# Side-chain preferences at a nanobody interface with a DUF371 protein

Target, a DUF371 domain-containing protein from Ignisphaera aggregans: MPQQIHVEAYERLTARGHENIRALHRTTFELTKDSDVAIQGDCILGVKLDRAVADLSQEFRSAIKRDTAIVIIVLEVENLSDVVLARGSSRLTLEDHRRVVVRRSRFVGGETLAIESNKAARDIDRRLIEKLRSRDAEILVHIYVLDLGDVSTPTGLEGINLVKKL

Starting nanobody (VHH): QVQLQESGGGLVQAGGSLRLSCAASGSGFSSYTMGWYRQAPGKQREFVAISPRSLLAAAGSVKGRFTISRDNAKNTVYLQMNSLEPEDTAVYYCNVDYRGVEYWGQGTQVTVSA

Modelled complex:
Amino acid sequence: MPQQIHVEAYERLTARGHENIRALHRTTFELTKDSDVAIQGDCILGVKLDRAVADLSQEFRSAIKRDTAIVIIVLEVENLSDVVLARGSSRLTLEDHRRVVVRRSRFVGGETLAIESNKAARDIDRRLIEKLRSRDAEILVHIYVLDLGDVSTPTGLEGINLVKKL
Amino acid sequence: QVQLQESGGGLVQAGGSLRLSCAASGSGFSSYTMGWYRQAPGKQREFVAISPRSLLAAAGSVKGRFTISRDNAKNTVYLQMNSLEPEDTAVYYCNVDYRGVEYWGQGTQVTVSA
Repeated sequence: MPQQIHVEAYERLTARGHENIRALHRTTFELTKDSDVAIQGDCILGVKLDRAVADLSQEFRSAIKRDTAIVIIVLEVENLSDVVLARGSSRLTLEDHRRVVVRRSRFVGGETLAIESNKAARDIDRRLIEKLRSRDAEILVHIYVLDLGDVSTPTGLEGINLVKKL
Repeated sequence: QVQLQESGGGLVQAGGSLRLSCAASGSGFSSYTMGWYRQAPGKQREFVAISPRSLLAAAGSVKGRFTISRDNAKNTVYLQMNSLEPEDTAVYYCNVDYRGVEYWGQGTQVTVSA
């Protein structure tokens, strides 16, 4: 029987593609409720986002606002996916109502979902980015929050490996 | 449109078990994200378990007691609930997402008496 993993919290977000998505930013990626992509928006992976960081559940906010939080983000477009590993932080505020930003750095703004990410916009699978260059494209974002104590056990390590194989 | 048929709720004494089922209509079921949420009176809906494709994930609060499984041939997701406690009393909702379109069941009442 497949093993069940345990996570501290889960959120699912949806956004749309746009013909101007470039995804070339070296240090962040972003989803936004805005409907358009300006030329400076090379961190944007999706527009018309359904829920921003301020809209996340209290359960999720409690889980990710910890220095021991490990964040796994799975980006899914049709049959393609890409996995991002990052960290939560007790410094997260999750107060911005329009954006979700993931950062390679440790910087925290009001829009920041996760920090110390292993991927920014330019690191996302380019085949996935090409599919996002259409206004009809949709991106599904799965966000799992685990705790460091959980991943340091054999069961926790198996859970991370299972998510990576998606 | 995806249609969902939930079943398996009811009244049970503490320590008992229930199995919830949710059958989804439509094709492409291996790509569905299927799962369970619950909402107790006066509380926000909370995550219980989710299965995107073959991954099985459940909330830490139900660790060791609740198990999610899915049968892609029957387009059905299950929630096996063991060692039920009064605080598990809630309306349980089936949730399905397919390519960014979200569907919710009507909910099934689970009541756990002391």

The modelled site consists mainly of the target's β-strands. Binder residues L56, A58 and G60 pair through backbone hydrogen bonds with target I5 and V7, while binder F47 and I50 rest on target Y10. The binder's CDR3 meets target R12 through N95, D97 and E102, and its R53, in CDR2, forms a salt bridge with target E76.

All structures and outcomes here are computed predictions, unsupported by any affinity measurement. Each variant is made from, and compared with, the best design so far, called the reference. Mutated positions always belong to the binder, which is numbered sequentially rather than by an antibody scheme.

## CDR2 and the target's terminal segments

The first variant combines L to F at position 55 with A to R at position 58, and is inferior by the score. In the reference, L55 lies against target I5, Y144, V163 and L166, and A58 pairs with the target's N-terminal strand. The variant cannot be placed reliably on the target. Either larger side chain might crowd this region.

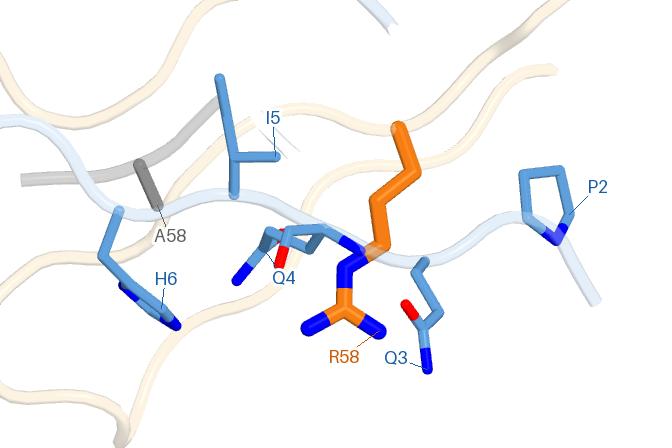
A to R at position 58 near target Q4, I5 and H6, with the variant overlaid on the reference pose; in all close-ups the old side chain is gray, the new one orange and target residues blue. Only one of the repeated predictions is pictured each time, with dashes for its possible hydrogen bonds; the text counts only contacts that most of the models share.

L to I at position 55, made alone, is far superior by the score and becomes the reference. Of leucine's partners, I55 keeps only target L166, while binder A57 gains contact with target Y144. The β-branched side chain may settle the loop differently, but the contacts do not explain so large a gain.

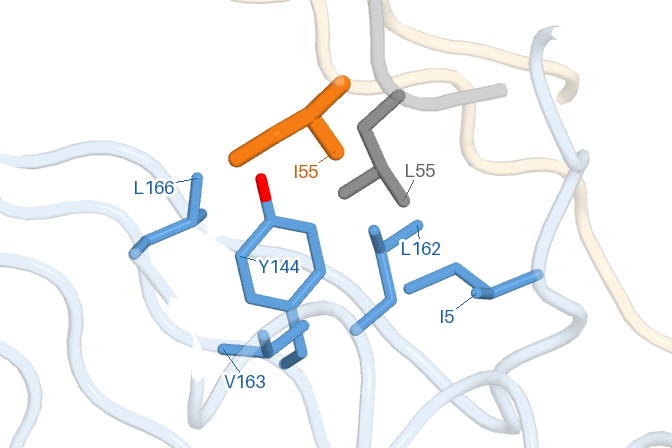
L to I at position 55, with target I5, Y144, L162, V163 and L166.

## The loops facing R12 and E76

Pairing P to D at position 52 with D to V at position 97 gives an inferior variant. P52 lies on target H142, whereas D52 hydrogen-bonds to target Y144. In CDR3, V97 touches target R12 and L140 but cannot preserve the aspartate's salt bridge to R12. The pose shifts and binder R53 loses its bridge to target E76, losses that may outweigh the new bond.

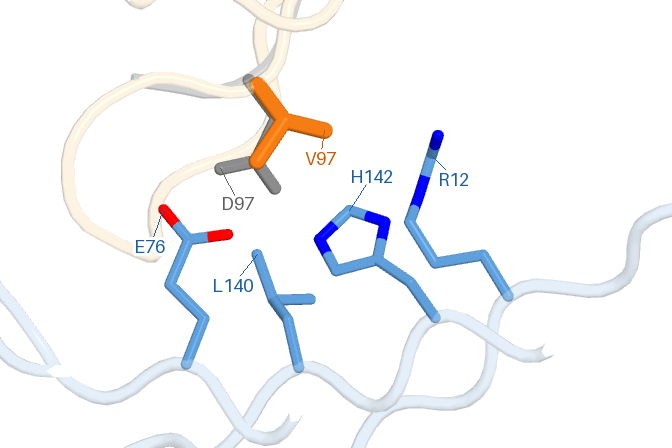
D to V at position 97 near target R12 and L140, with the old binder overlaid on the new pose.

T to S at position 33 with R to Y at position 99 is far inferior by the score. In CDR1, T33 rests against target R12 and H142, while the smaller serine offers only a hydrogen bond to R12. Y99 meets target E138, which the arginine only grazes. The bridge from binder R53 to target E76 also disappears, and neither mutation can be singled out.

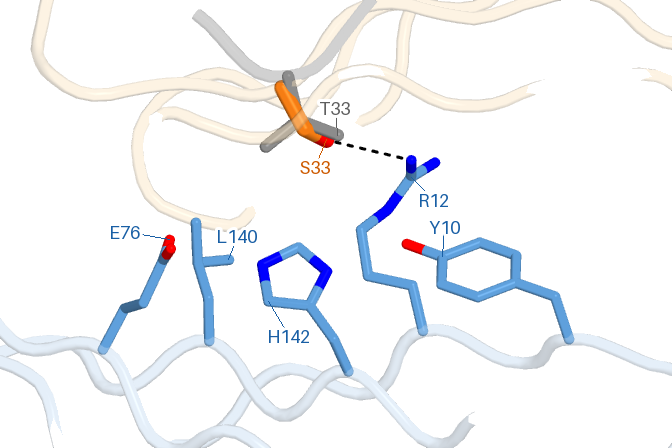
T to S at position 33, with target R12, E76 and H142.

A variant carrying I to Y at position 55 and G to K at position 100 is also far inferior. Tyrosine retains the isoleucine's contact with target L166. Unlike the barely engaged glycine in CDR3, K100 lies against target E138 and bonds to the backbone of target D136. It also brings a positive charge near target R16, a possible source of repulsion.

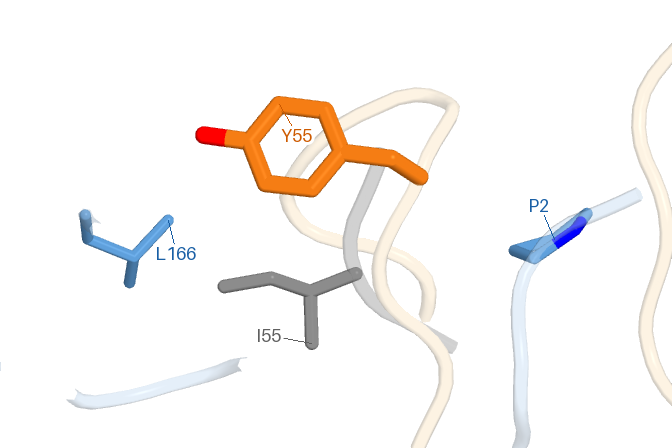
I to Y at position 55 near target P2 and L166, with the old binder overlaid on the new pose.

With R to Y at position 53 and L to E at position 56, the design is far inferior by the score. R53 links to target E76 and the backbone of E78, and L56 lies on target P2 and Q4. The variant has no dependable pose, so the costs of removing one charge and introducing another cannot be separated.

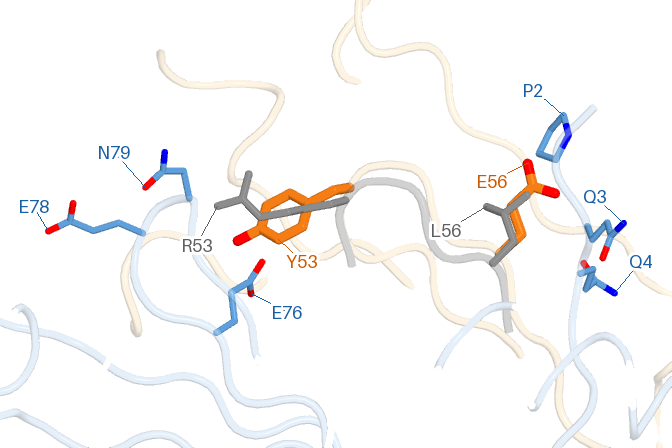
R to Y at position 53 and L to E at position 56 near target P2, Q4, E76 and E78, overlaid on the reference pose.

T to I at position 33 together with R to V at position 99 proves far inferior. The mutations remove a hydroxyl beside target R12 and H142 and a charge at the fringe near target E138. The predicted placement is too uncertain for new contacts to be read.

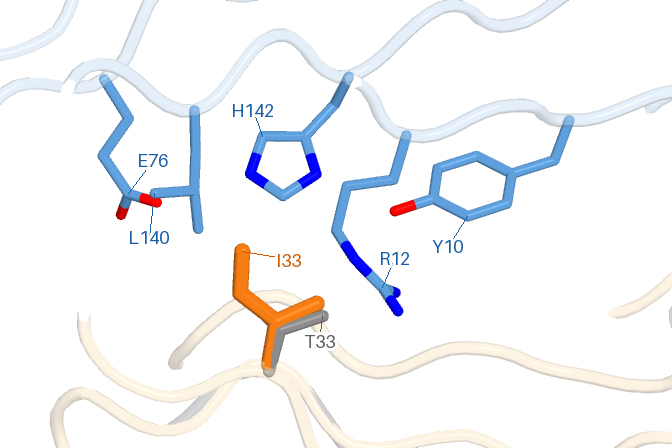
T to I at position 33 near target R12, E76 and H142, overlaid on the reference pose.

P to D at position 52, now combined with R to Q at position 53, is superior by the score, and both mutations are carried forward. D52 keeps proline's contact with target H142, reaches V74 and hydrogen-bonds to Y144, despite sitting near the like charge of target E76. Q53 gives up the salt bridge but lies against target E76 and N79, bonding to E76 through its own backbone and still to the backbone of E78. Binder S54 also gains a bond to target S81. This broader network seems to compensate for the lost ion pair.

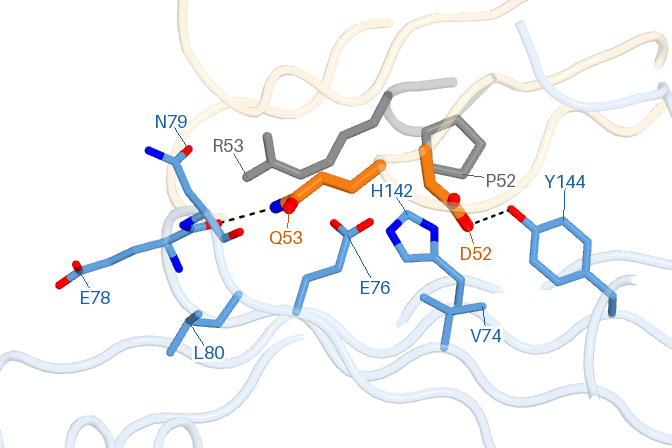
P to D at position 52 and R to Q at position 53, with target V74, E76, E78, N79, H142 and Y144.

On its own, D to V at position 97 is far inferior to the new reference. Valine preserves contact with target R12 and L140 but loses the salt bridge to R12, and binder K63 separates from target H6 and T155. The isolated mutation suggests that the carboxylate matters, and may help explain the earlier variant containing V97.

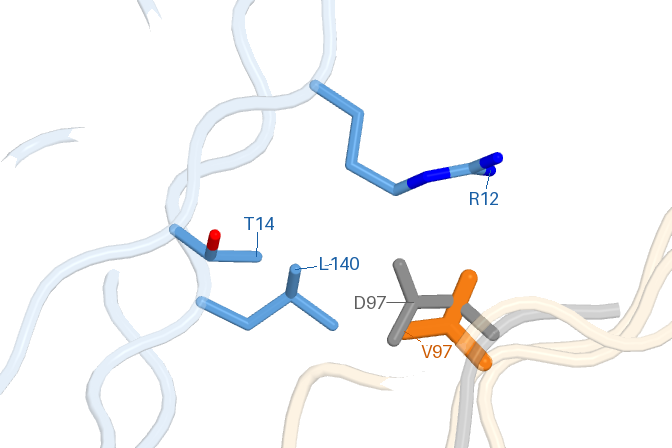
D to V at position 97, with target R12, T14 and L140.

## CDR1 and CDR2 across the sheet

S to T at position 31 with I to P at position 50 yields a far inferior variant. S31 only brushes target E78 and N79, whereas I50 lies on the rings of target Y10 and Y144. No convincing pose emerges. Proline could disrupt both that packing and the binder's backbone, although it is not tested alone.

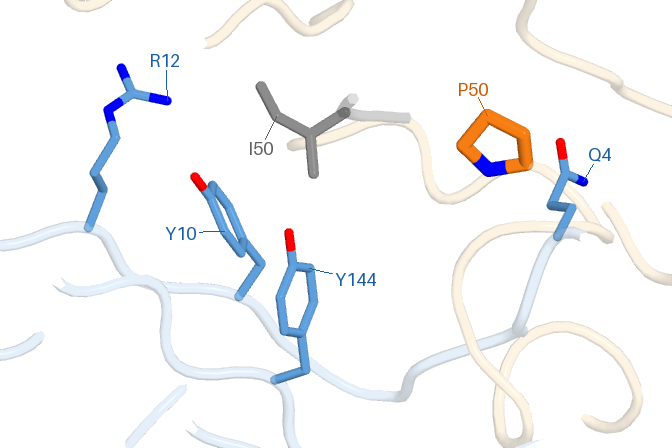
I to P at position 50 near target Y10 and Y144, overlaid on the reference pose.

The combination of S to L at position 31 and S to V at position 54 is superior by the score and replaces the reference. L31 makes no persistent contact with the target. V54 exchanges serine's hydrogen bond to target S81 for contact with target V74 and V83, a nonpolar patch well matched to valine. That exchange is the likelier source of the gain, though an indirect effect of L31 remains possible.

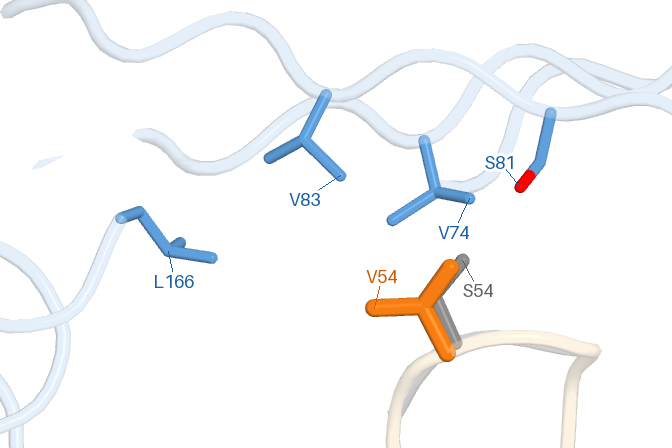
S to V at position 54, with target V74, S81 and V83.

Far inferior by the score is the pairing of V to L at position 54 with I to S at position 55. The longer L54 keeps target V74 but trades V83 for S81 and L166. I55, which in this reference covers target I5, V74 and Y144, gives way to a serine touching only L162. The nonpolar fit probably suffers at one or both positions.

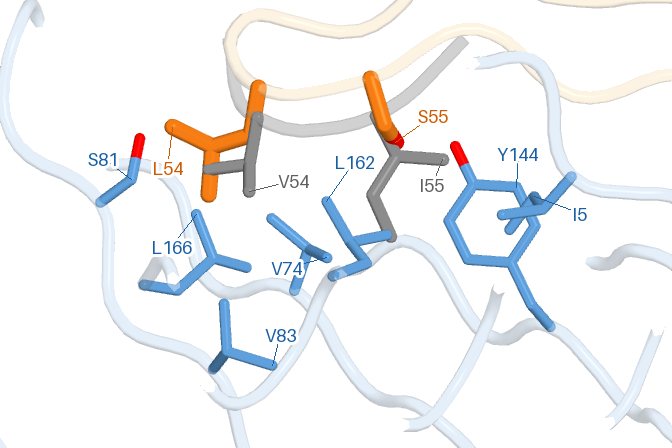
V to L at position 54 and I to S at position 55, with target I5, V74, V83, Y144 and L162.

T to I at position 33, this time alone, is far inferior. The reference threonine now hydrogen-bonds to target E76 and H142, besides resting against R12 and H142. Isoleucine touches target L140 and H142 but cannot make those bonds, and a new backbone bond from binder G100 to target E138 does not compensate. Together with the serine variant, this suggests a preference for both threonine's hydroxyl and its shape.

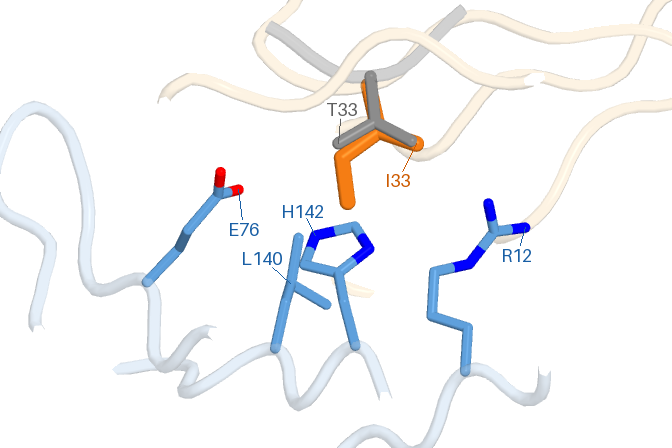
T to I at position 33, with target R12, E76, L140 and H142.

Introducing I to L at position 50 and V to Y at position 54 makes the design far inferior by the score. L50 retains target Y10 and Y144. Y54 leaves target V83, spreads over V74, E76, S81, H142 and L166, and hydrogen-bonds to E76. However, the pose moves, separating binder T33 from target H142 and binder F47 from target Y10. The ring may gain its contacts at the expense of the surrounding interface.

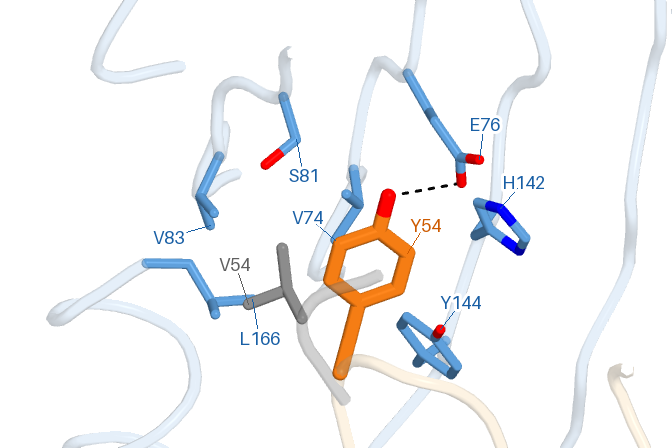
V to Y at position 54, with target V74, E76, S81, V83 and H142.

## CDR2 and the interface rim

D to P at position 52 with Q to G at position 53 is far inferior. The mutations remove the side chain that bonds to target Y144 and the one that lies along target E76 and N79. The complex is no longer predicted with confidence. Since earlier references contain P52, proline alone is an unlikely explanation.

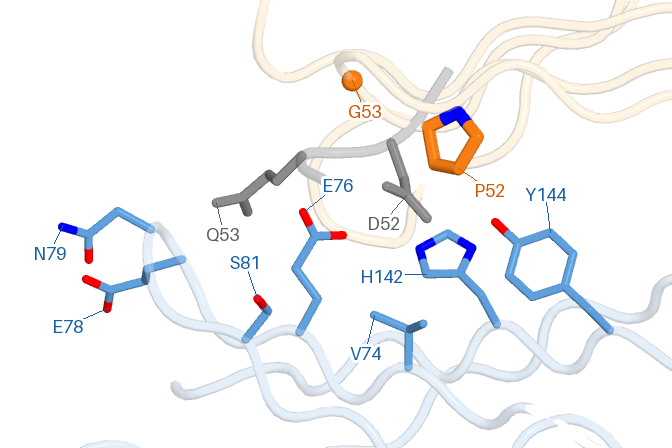
D to P at position 52 and Q to G at position 53 near target E76, N79 and Y144, overlaid on the reference pose.

When I to L at position 50 accompanies G to P at position 100, the variant is inferior by the score. Leucine again keeps target Y10 and Y144, and proline rests on target E138, which glycine scarcely reaches. Binder L31 and D97 gain packing with target E78 and R12, respectively. These contacts leave the decline unexplained.

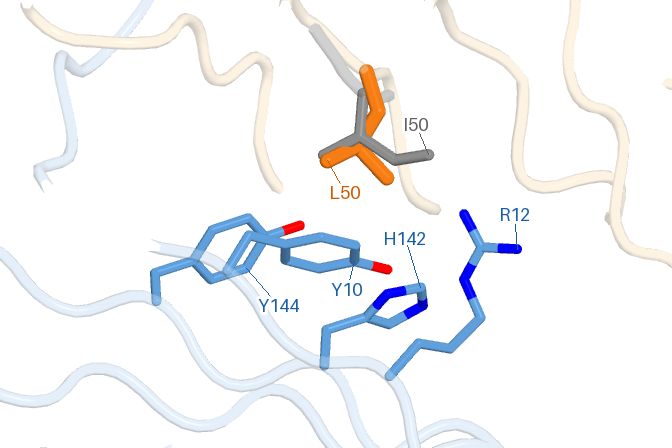
I to L at position 50, with target Y10 and Y144.

D to E at position 52 with R to W at position 99 is about level by the score, and the reference is retained. Glutamate preserves the bond to target Y144, and the nearness to target E76, while adding packing on V74 and Y144. W99 reaches target E78 in place of arginine's faint contact with E138. Binder T33 and Q53 lose hydrogen bonds to target H142 and E76, respectively, so gains and losses may cancel.

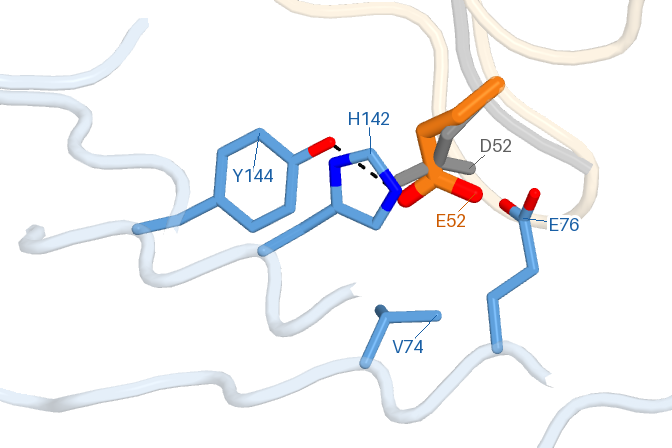
D to E at position 52, with target V74, E76, H142 and Y144.

Q to R at position 53 with V to S at position 54 turns out far inferior. Arginine keeps the glutamine's contacts, restores the salt bridge to target E76 and adds a bond to the backbone of target L80. Serine abandons target V74 and V83 for L166, and binder T33 loses its bond to target H142. The added polar contacts apparently cannot make up for these losses.

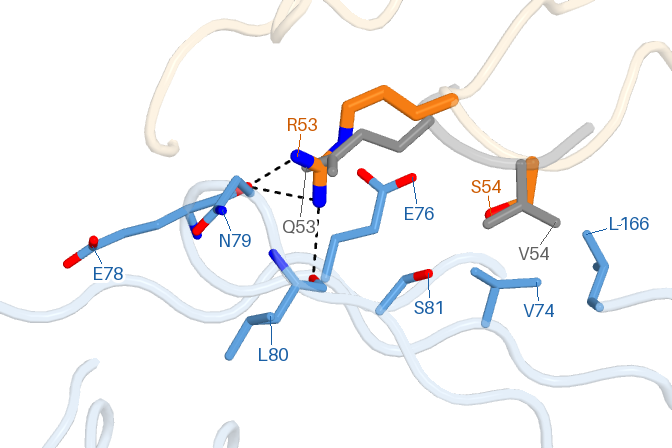
Q to R at position 53 and V to S at position 54, with target V74, E76, L80 and L166.

## What the target asks of a binder

The best design carries L31, D52, Q53, V54 and I55. It is far superior to the start by the score, and its interface is predicted with confidence.

Final nanobody: QVQLQESGGGLVQAGGSLRLSCAASGSGFSLYTMGWYRQAPGKQREFVAISDQVILAAAGSVKGRFTISRDNAKNTVYLQMNSLEPEDTAVYYCNVDYRGVEYWGQGTQVTVSA

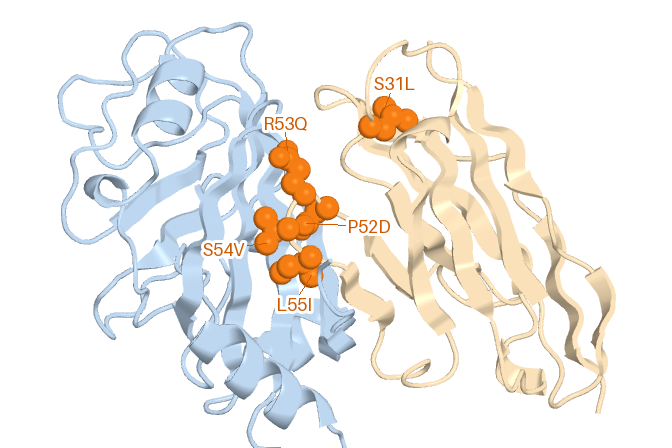
The final complex, with the target pale blue, the binder pale orange and side chains that differ from the start shown as orange spheres.

The predictions favor a binder that retains the backbone pairing of positions 56, 58 and 60 with target I5 and V7, and the packing of F47 and I50 on target Y10. Within CDR2, they favor compact, β-branched nonpolar side chains: valine at 54 for target V74 and V83, and isoleucine at 55 for target I5, V74 and Y144. An acid at 52, bonded to target Y144, works alongside glutamine at 53. Single mutations support threonine at 33, beside target E76 and H142, and aspartate at 97, which joins binder N95 and E102 around target R12.

The clearest things to avoid for predicted binding are nonpolar replacements of T33 and D97. Aromatic residues or a return to serine at 54, aromatics or serine at 55, proline at 50 and lysine at 100 are also suspect, although each such mutation is tested only alongside another. Added contacts are not enough in themselves, since several variants that gain them, including one with an extra salt bridge, remain inferior.